Designing a minibinder against a PPC domain-containing protein

The target was a PPC domain-containing protein from Bacillota.

Target sequence: MEYKRFDQTIVLRVQRGEELLTSIQKVAEAENIFLASVTGIGACDEVKLGFYQLSTHEYNESVYQEDLELTSLVGNITEKDQAYYGHFHATFGREDNSVIGGHLVSARVSVTGEIIIQCLPGQVNRQADQETGINLLSFE

Starting binder sequence: NEELDEILKALRAFKKALKDPDATAAEVRQAYRDLEIAMWDIQSKLEPPIRKLLDLLNEKVAAIQAGGSGELDDAEVDEAVSEAEEAIIEYFNQ

Backbone model:
């Protein structure tokens, strides 16, 4: 991967064979980023999506091994227990232009990933919520 | 100048955290984040000296996580902080 910082914005190119979310985490840790908005596009060939079942507090995960257009990556960087916490959702176009999407678990880049990280001043934590079983944003 | 004073206060706090053998990684990261917030609107104008400070932060954190005392070269810390201080003061004297 390769990246450049412009003020409070980072432009990141993820290389073929690299994983999107770990690449974003590596940049955020190297630049000491713990509050940011993240968007991106690209092309992937191995994608794991999740769907959270609220009734069971379980993630149902699906793996897709095919050529996929990353039509949207949207997420944020916050922190939990004084460490990086990334939360990402994504949509992908299949060869027939049908769309799949959900909570992004992992995505391997097949051509390129083009990511913008927009940093914000401040600090927002995550806190586990007993009712939902999800790590919610915390403003305390 | 109140803005300059707040930035220099944050810079001195970060220098202290870099030199503190008992500092945790979280404490050193927080001191840098406080500096970054204080400099939010000007840090892009000062990228070379600020990059050196970020490199020292990452070195300190790596040393702490490796289980050592988090030792940095005091002269290297002093030089990087002095260069940043001079650049900040010069920016406000324009």
């Amino acid at each position: 991967m390769e990246y450049k910082r412009f003020d409070q914005t980072i432009v990141l190119r993820v290389q073929r064979g690299e994983e999107l979310l770990t690449s974003i985490q590596k940049v955020a840790e190297a630049e000491n980023i713990f509050l940011a908005s993240v968007t991106g596009i690209g092309a992937c060939d191995e994608v794991k999506l999740g769907f959270y079942q609220l009734s069971t507090h379980e993630y149902n995960e699906s793996v897709y091994q095919e050529d996929l257009e990353l039509t949207s990556l949207v997420g944020n960087i916050t922190e939990k227990d004084q460490a990086y916490y990334g939360h990402f959702h994504a949509t992908f176009g299949r060869e027939d232009n049908s769309v799949i999407g959900g909570h992004l678990v992992s995505a391997r880049v097949s051509v390129t990933g083009e990511i913008i990280i927009q940093c914000l001043p401040g600090q927002v934590n995550r806190q586990a919520d007993q009712e939902t079983g999800i790590n919610l944003l915390s403003f305390e | 100048n109140e803005e300059l004073d707040e930035i220099l206060k944050a810079l001195r706090a970060f220098k202290k955290a870099l030199k503190d053998p008992d500092a945790t990684a979280a404490e050193v990261r927080q001191a840098y984040r406080d500096l970054e917030i204080a400099m939010w609107d000007i840090q892009s104008k000062l990228e070379p000296p600020i990059r050196k400070l970020l490199d020292l932060l990452n070195e300190k954190v790596a040393a702490i996580q490796a289980g050592g005392s988090g030792e940095l070269d005091d002269a290297e810390v002093d030089e990087a902080v002095s260069e940043a201080e001079e650049a900040i003061i010069e920016y406000f004297n324009q």

All structures and outcomes described here are computed predictions, and none was checked by experiment.

1. The first variant combined A26F, R29K, W40E and E47M, and the predicted verdict was a greatly impaired binder. In the starting design, which served as the baseline, A26 and R29 on helix 2 rested against target Q82 and F34, respectively, while loop residue E47 grazed target R5. W40, also in a loop, lay against target Q8, C119, L120 and P121 and formed a backbone hydrogen bond with Q8. Glutamate seemed a poor substitute on this largely nonpolar patch, but the variant could not be placed reliably, and no single mutation could be blamed.

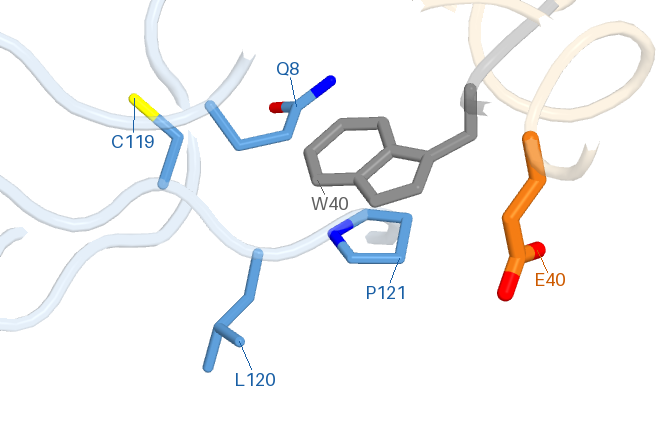
W40E beside target Q8, C119, L120 and P121, with the old side chain in gray, the new one in orange and target residues in blue. Throughout, dashed lines are the polar contacts of just the one model drawn; some don't hold up in repeat predictions, and the text doesn't count them.

2. Set against the baseline, the variant with A26Q, Y32H, E47I and L57Y was predicted to bind far less well. Binder Y32 on helix 2 and L57 on helix 3 had both leaned on target N32, so two neighbors of that residue changed together. No dependable model of the complex emerged to show which mutation mattered.

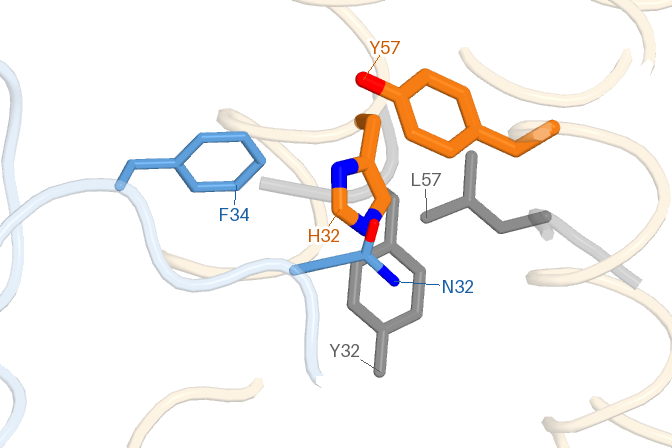
Y32H and L57Y with target N32 and F34.

3. Introducing R51K decreased the predicted affinity. On helix 3, R51 had formed a salt bridge with target E31, whereas lysine made no lasting contact. Both are positively charged, so the bridge probably depended on arginine's longer reach and its broad, hydrogen-bonding guanidinium group.

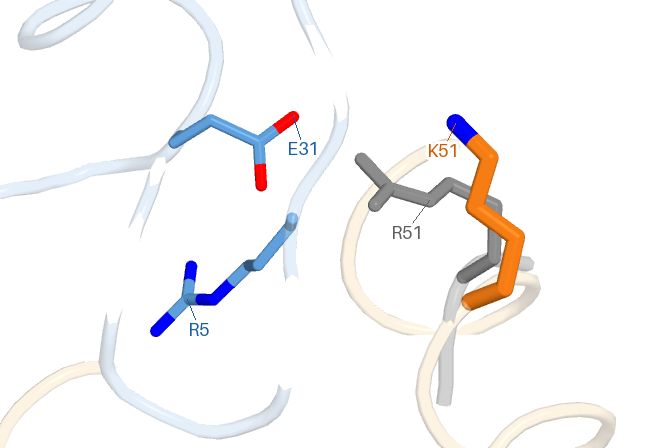
R51K with target R5 and E31.

4. Together, K16A, Q30N, W40R and Q43L made the binder bind worse in the model. K16 on helix 1 had been clear of the target, Q30 had hydrogen-bonded to target Q123, and loop residue Q43 had brushed target R5 and Q8. The variant's position on the target was uncertain. A charged residue had again replaced W40, which hinted at the value of its rings without isolating their effect.

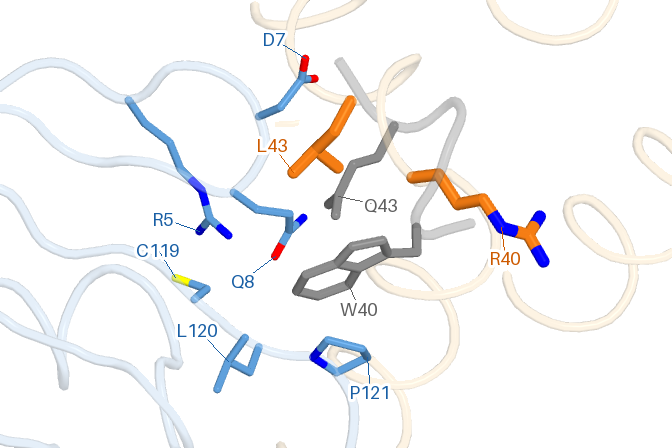
W40R and Q43L with target R5, D7, Q8, C119, L120 and P121.

5. Next came Q30D, E36L, L54M and L57I, which left predicted binding about the same. D30 hydrogen-bonded to target Q82 in place of Q123, and L36 gave up glutamate's salt bridge with target R5 for glancing contact with N32 and F34. M54 lay against target E31 as leucine had, while I57 only skimmed target N32. Binder Y32 also gained contact with target F34. Gains and losses may have canceled, and the baseline stayed.

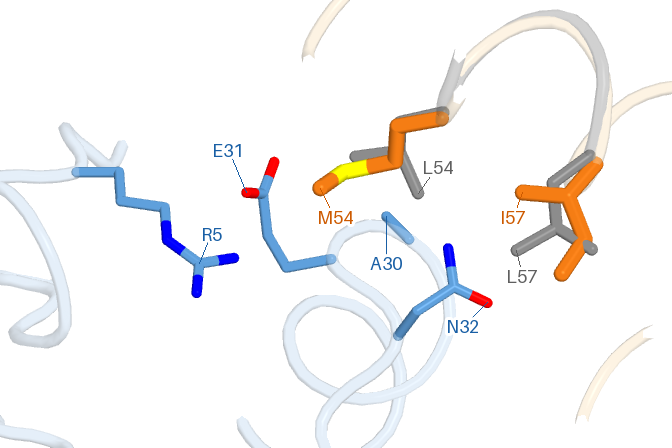
L54M and L57I with target R5, A30, E31 and N32.

6. For Y32H alone, the bottom line was much better predicted binding. Tyrosine had simply rested against target N32, but histidine hydrogen-bonded to it. Binder R29 also settled against N32 and gained a hydrogen bond to the backbone of target E29. The smaller ring, with its polar nitrogens, probably suited the asparagine amide and left room for the arginine. The same mutation had been in variant 2, where its companions apparently masked the benefit. This variant became the baseline.

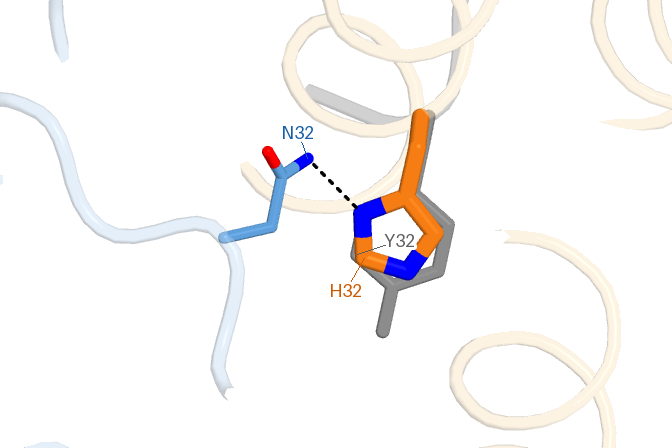
Y32H with target N32.

7. The variant carrying R33A, E36L, R51L and L54V was judged a much weaker binder in the prediction. Binder R33, E36 and R51 had formed salt bridges with target E79, R5 and E31, respectively, and their uncharged replacements could form none. R33 had also lain against target F34, and L54 against target E31. Losing these complementary charges was a plausible cause, although no reliable arrangement of the complex was found.

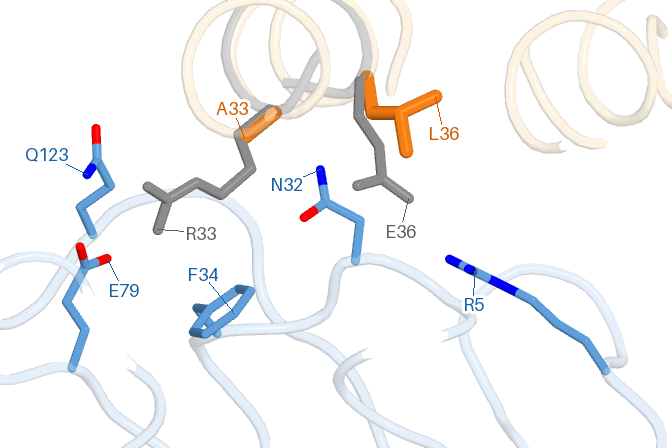
R33A and E36L, overlaid on the earlier design's pose, with target R5, N32, F34, E79 and Q123.

8. Compared with the baseline, R29Q, R33T, R51L and L57M gave far inferior predicted binding. Binder R29 had hydrogen-bonded to target N32 and the E29 backbone, and both it and R33 had lain against target F34. Arginine can rest its long stem on a ring while its tip reaches polar partners, which shorter residues do less readily. The R51 salt bridge was also forfeited, however, and the model was too uncertain to separate the effects.

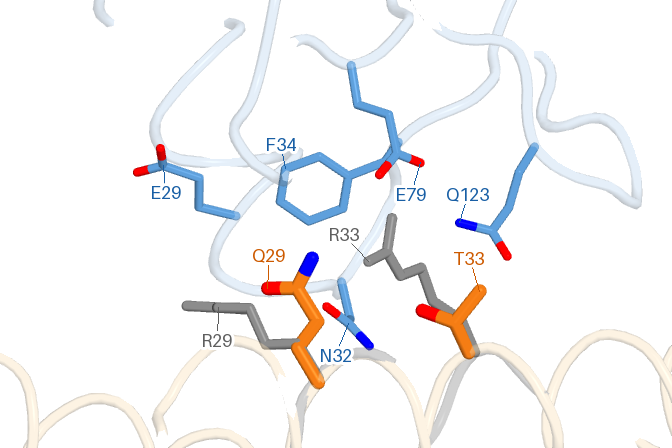
R29Q and R33T, overlaid on the earlier design's pose, with target E29, N32, F34, E79 and Q123.

9. Introducing D34N, G68E, A84L and E86D left the predicted affinity essentially unchanged. Binder D34 had only grazed target Q123, and asparagine made no persistent contact. Loop position 68 and helix 4 positions 84 and 86 were off the interface before and after, which probably explained the indifference. These mutations were not kept.

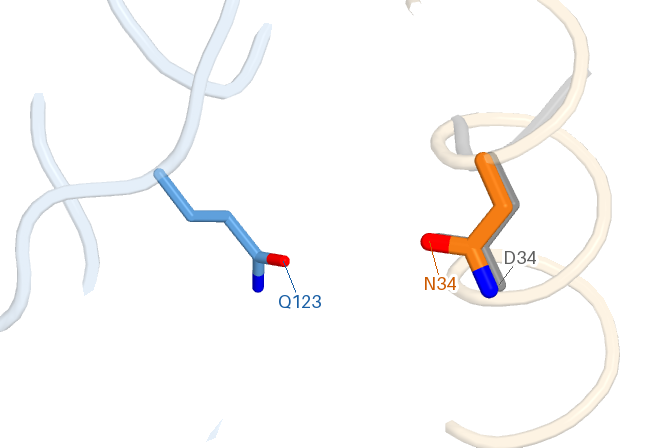
D34N with target Q123.

10. Combining E6A, A26Y, L57Q and A75D made the binder bind better in the model. Y26 kept alanine's contact with target Q82 and added a hydrogen bond to Q123, while Q57 lay against target N32 as leucine had. Binder positions 6 and 75 stayed clear of the target.

The neighboring contacts on helix 2 shifted as well. R29 took over the salt bridge to target E79 from R33 and lost its bond to the target E29 backbone. R33 replaced Q30 in bonding to target Q123, and Q30 came to rest on target F34. Tyrosine's reach was a plausible contributor, but the gain belonged to the set, and all four mutations entered the baseline.

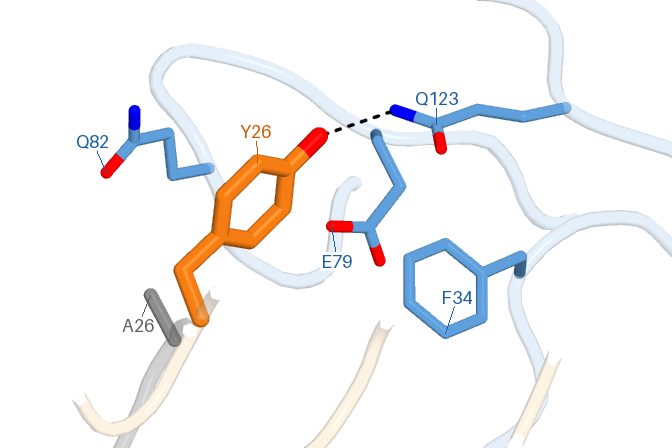
A26Y with target F34, E79, Q82 and Q123.

11. The next mutation, L54V, worsened predicted binding. Leucine on helix 3 had lain against target E31, whereas valine only brushed A30. Binder N58 gained contact with target A30, but Q30 lost its contact with target F34. Valine is also hydrophobic, so its shortness probably mattered: leucine, like methionine in variant 5, could reach the glutamate, whose stem offers some nonpolar surface.

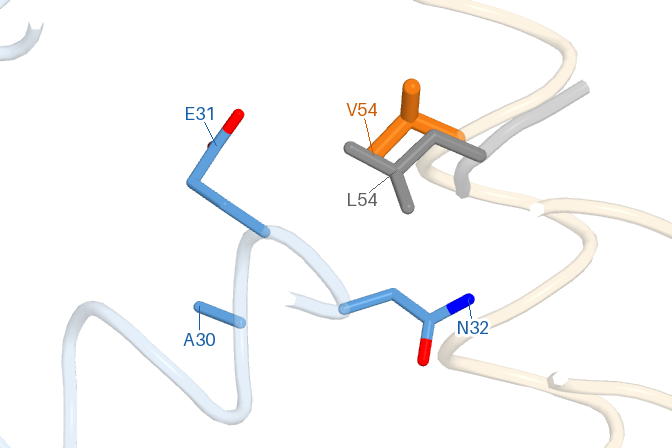
L54V with target A30, E31 and N32.

12. The bottom line on Y26K was poorer predicted binding. Lysine still touched target Q82 but lacked tyrosine's hydrogen bond to Q123. Binder R33 switched from target Q123 to the L120 backbone, while Q30 and I37 lost contact with target F34 and P121, respectively. The rigid ring and its hydroxyl appeared to organize this stretch of helix 2 better than a flexible, charged chain did.

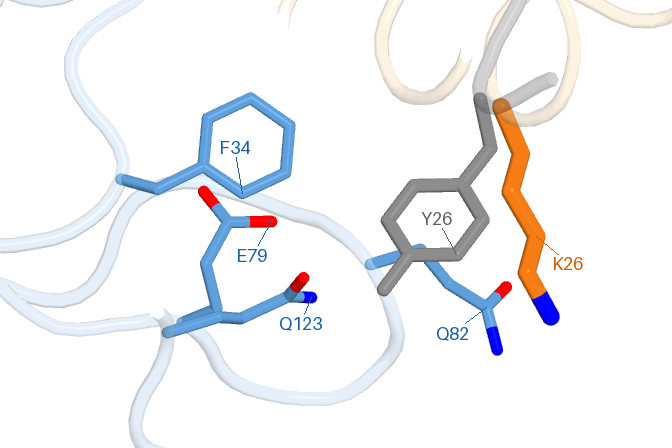
Y26K with target F34, E79, Q82 and Q123.

13. For L54S, the predicted verdict was a severely impaired binder. Serine lost leucine's contact with target E31 and found no other partner. The changes spread to helix 2, where R29 and Q30 left target F34, I37 moved against it, and the salt bridge to target E79 passed from R29 back to R33. A small polar residue seemingly could not supply the packing that held the binder in place.

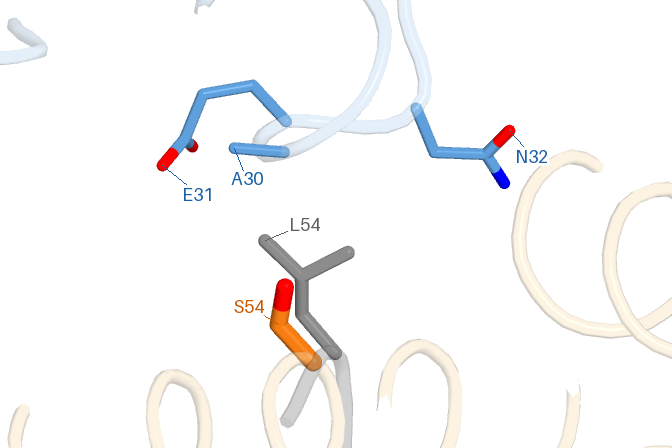
L54S with target A30, E31 and N32.

14. Set beside the baseline, the variant with R33L, E36Q, R51V and L54Q was predicted to bind far more weakly. It removed the charges that had paired with target R5 and E31, the arginine that had engaged target F34 and Q123, and the leucine beside target E31. No trustworthy binding geometry was obtained. The result echoed variant 7, which had altered the same positions, and agreed with the single mutations at 51 and 54.

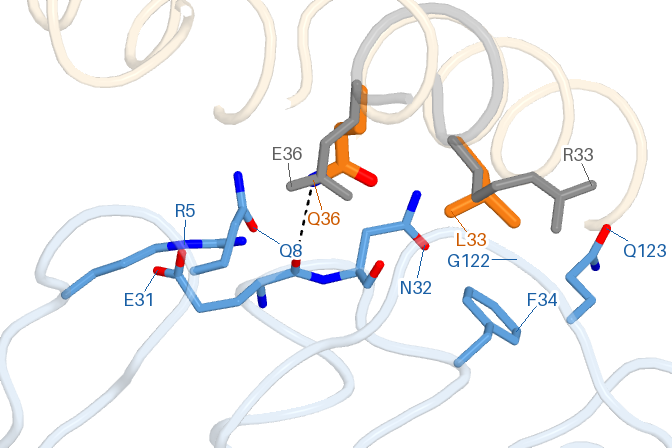
R33L and E36Q with target R5, Q8, E31, N32, F34, G122 and Q123.

15. Introducing I37K sharply decreased the predicted affinity. Isoleucine on helix 2 had sat against target P121, which lysine scarcely reached. Binder R29 and R33 lost hydrogen bonds to target N32 and Q123, respectively, and Q30 left target F34, although R33 regained its salt bridge with target E79. Proline's nonpolar ring offers nothing to a charged amine, which probably made lysine a poor fit.

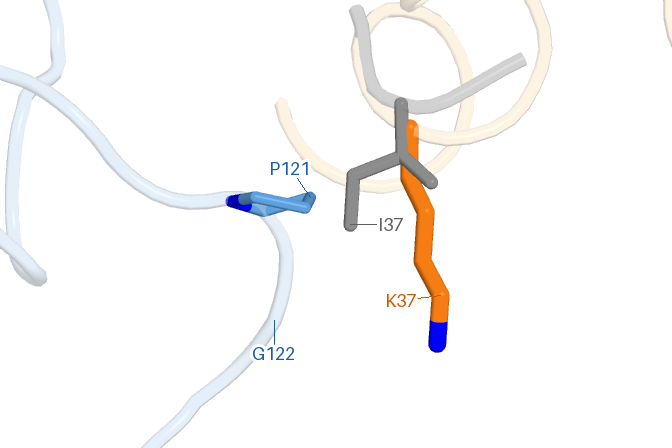
I37K with target P121 and G122.

16. In the model, L54A made the binder bind worse. Alanine had no lasting contact with the target, and binder Q43 lost a hydrogen bond to target Q8, while Y26 gained contact with target F34. As with valine and serine, a shorter side chain apparently could not reach target E31. The penalty was milder than serine's, perhaps because alanine is nonpolar and favors helices, though the contacts alone did not explain the difference.

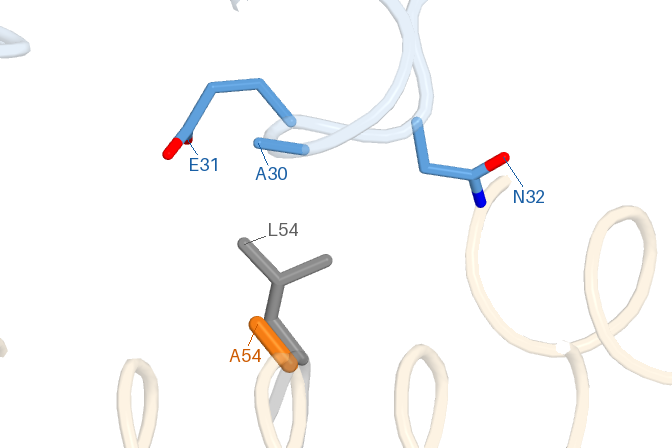
L54A with target A30, E31 and N32.

The best design overall was variant 10, carrying E6A, A26Y, Y32H, L57Q and A75D. Its interface was modeled with confidence, and it was predicted to bind far better than the starting design.

Final binder sequence: NEELDAILKALRAFKKALKDPDATAYEVRQAHRDLEIAMWDIQSKLEPPIRKLLDLQNEKVAAIQAGGSGELDDDEVDEAVSEAEEAIIEYFNQ

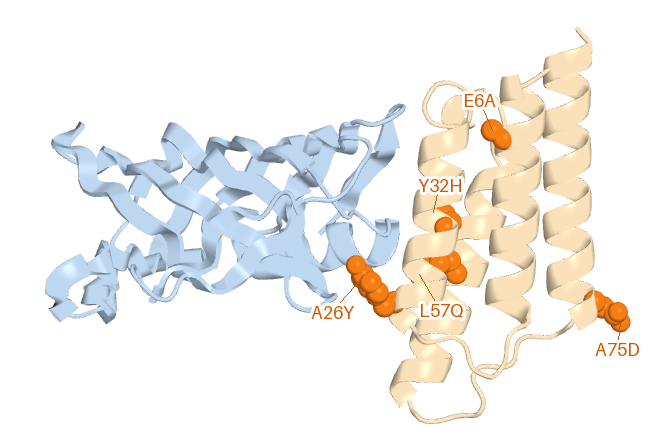
The whole final complex, with the target in pale blue, the binder in pale orange and side chains that differ from the start as orange spheres.

On binder helix 2, the predictions favored histidine at 32 to hydrogen-bond with target N32, tyrosine over lysine at 26 to reach target Q82 and Q123, and nonpolar isoleucine at 37 against target P121. On helix 3, they favored arginine at 51 and a long hydrophobic residue at 54, both facing target E31. Single mutations supported each of these preferences.

Other positions were supported less directly. Binder R29 and R33 lay against target F34 while reaching polar partners among N32, E79 and Q123, and W40 covered target Q8 and C119 to P121. These were replaced only in combinations, all of which fared poorly. Binder Q43, S44 and N58 added hydrogen bonds to target Q8, D7 and the A30 backbone. Positions 30 and 57 seemed more tolerant, and the E36 salt bridge to target R5 was lost in one variant without net cost.

The predictions argued against lysine at binder positions 26, 37 or 51, short side chains at 54, and removing several salt bridges at once. They also cautioned against charged replacements for W40, though these were never tried alone.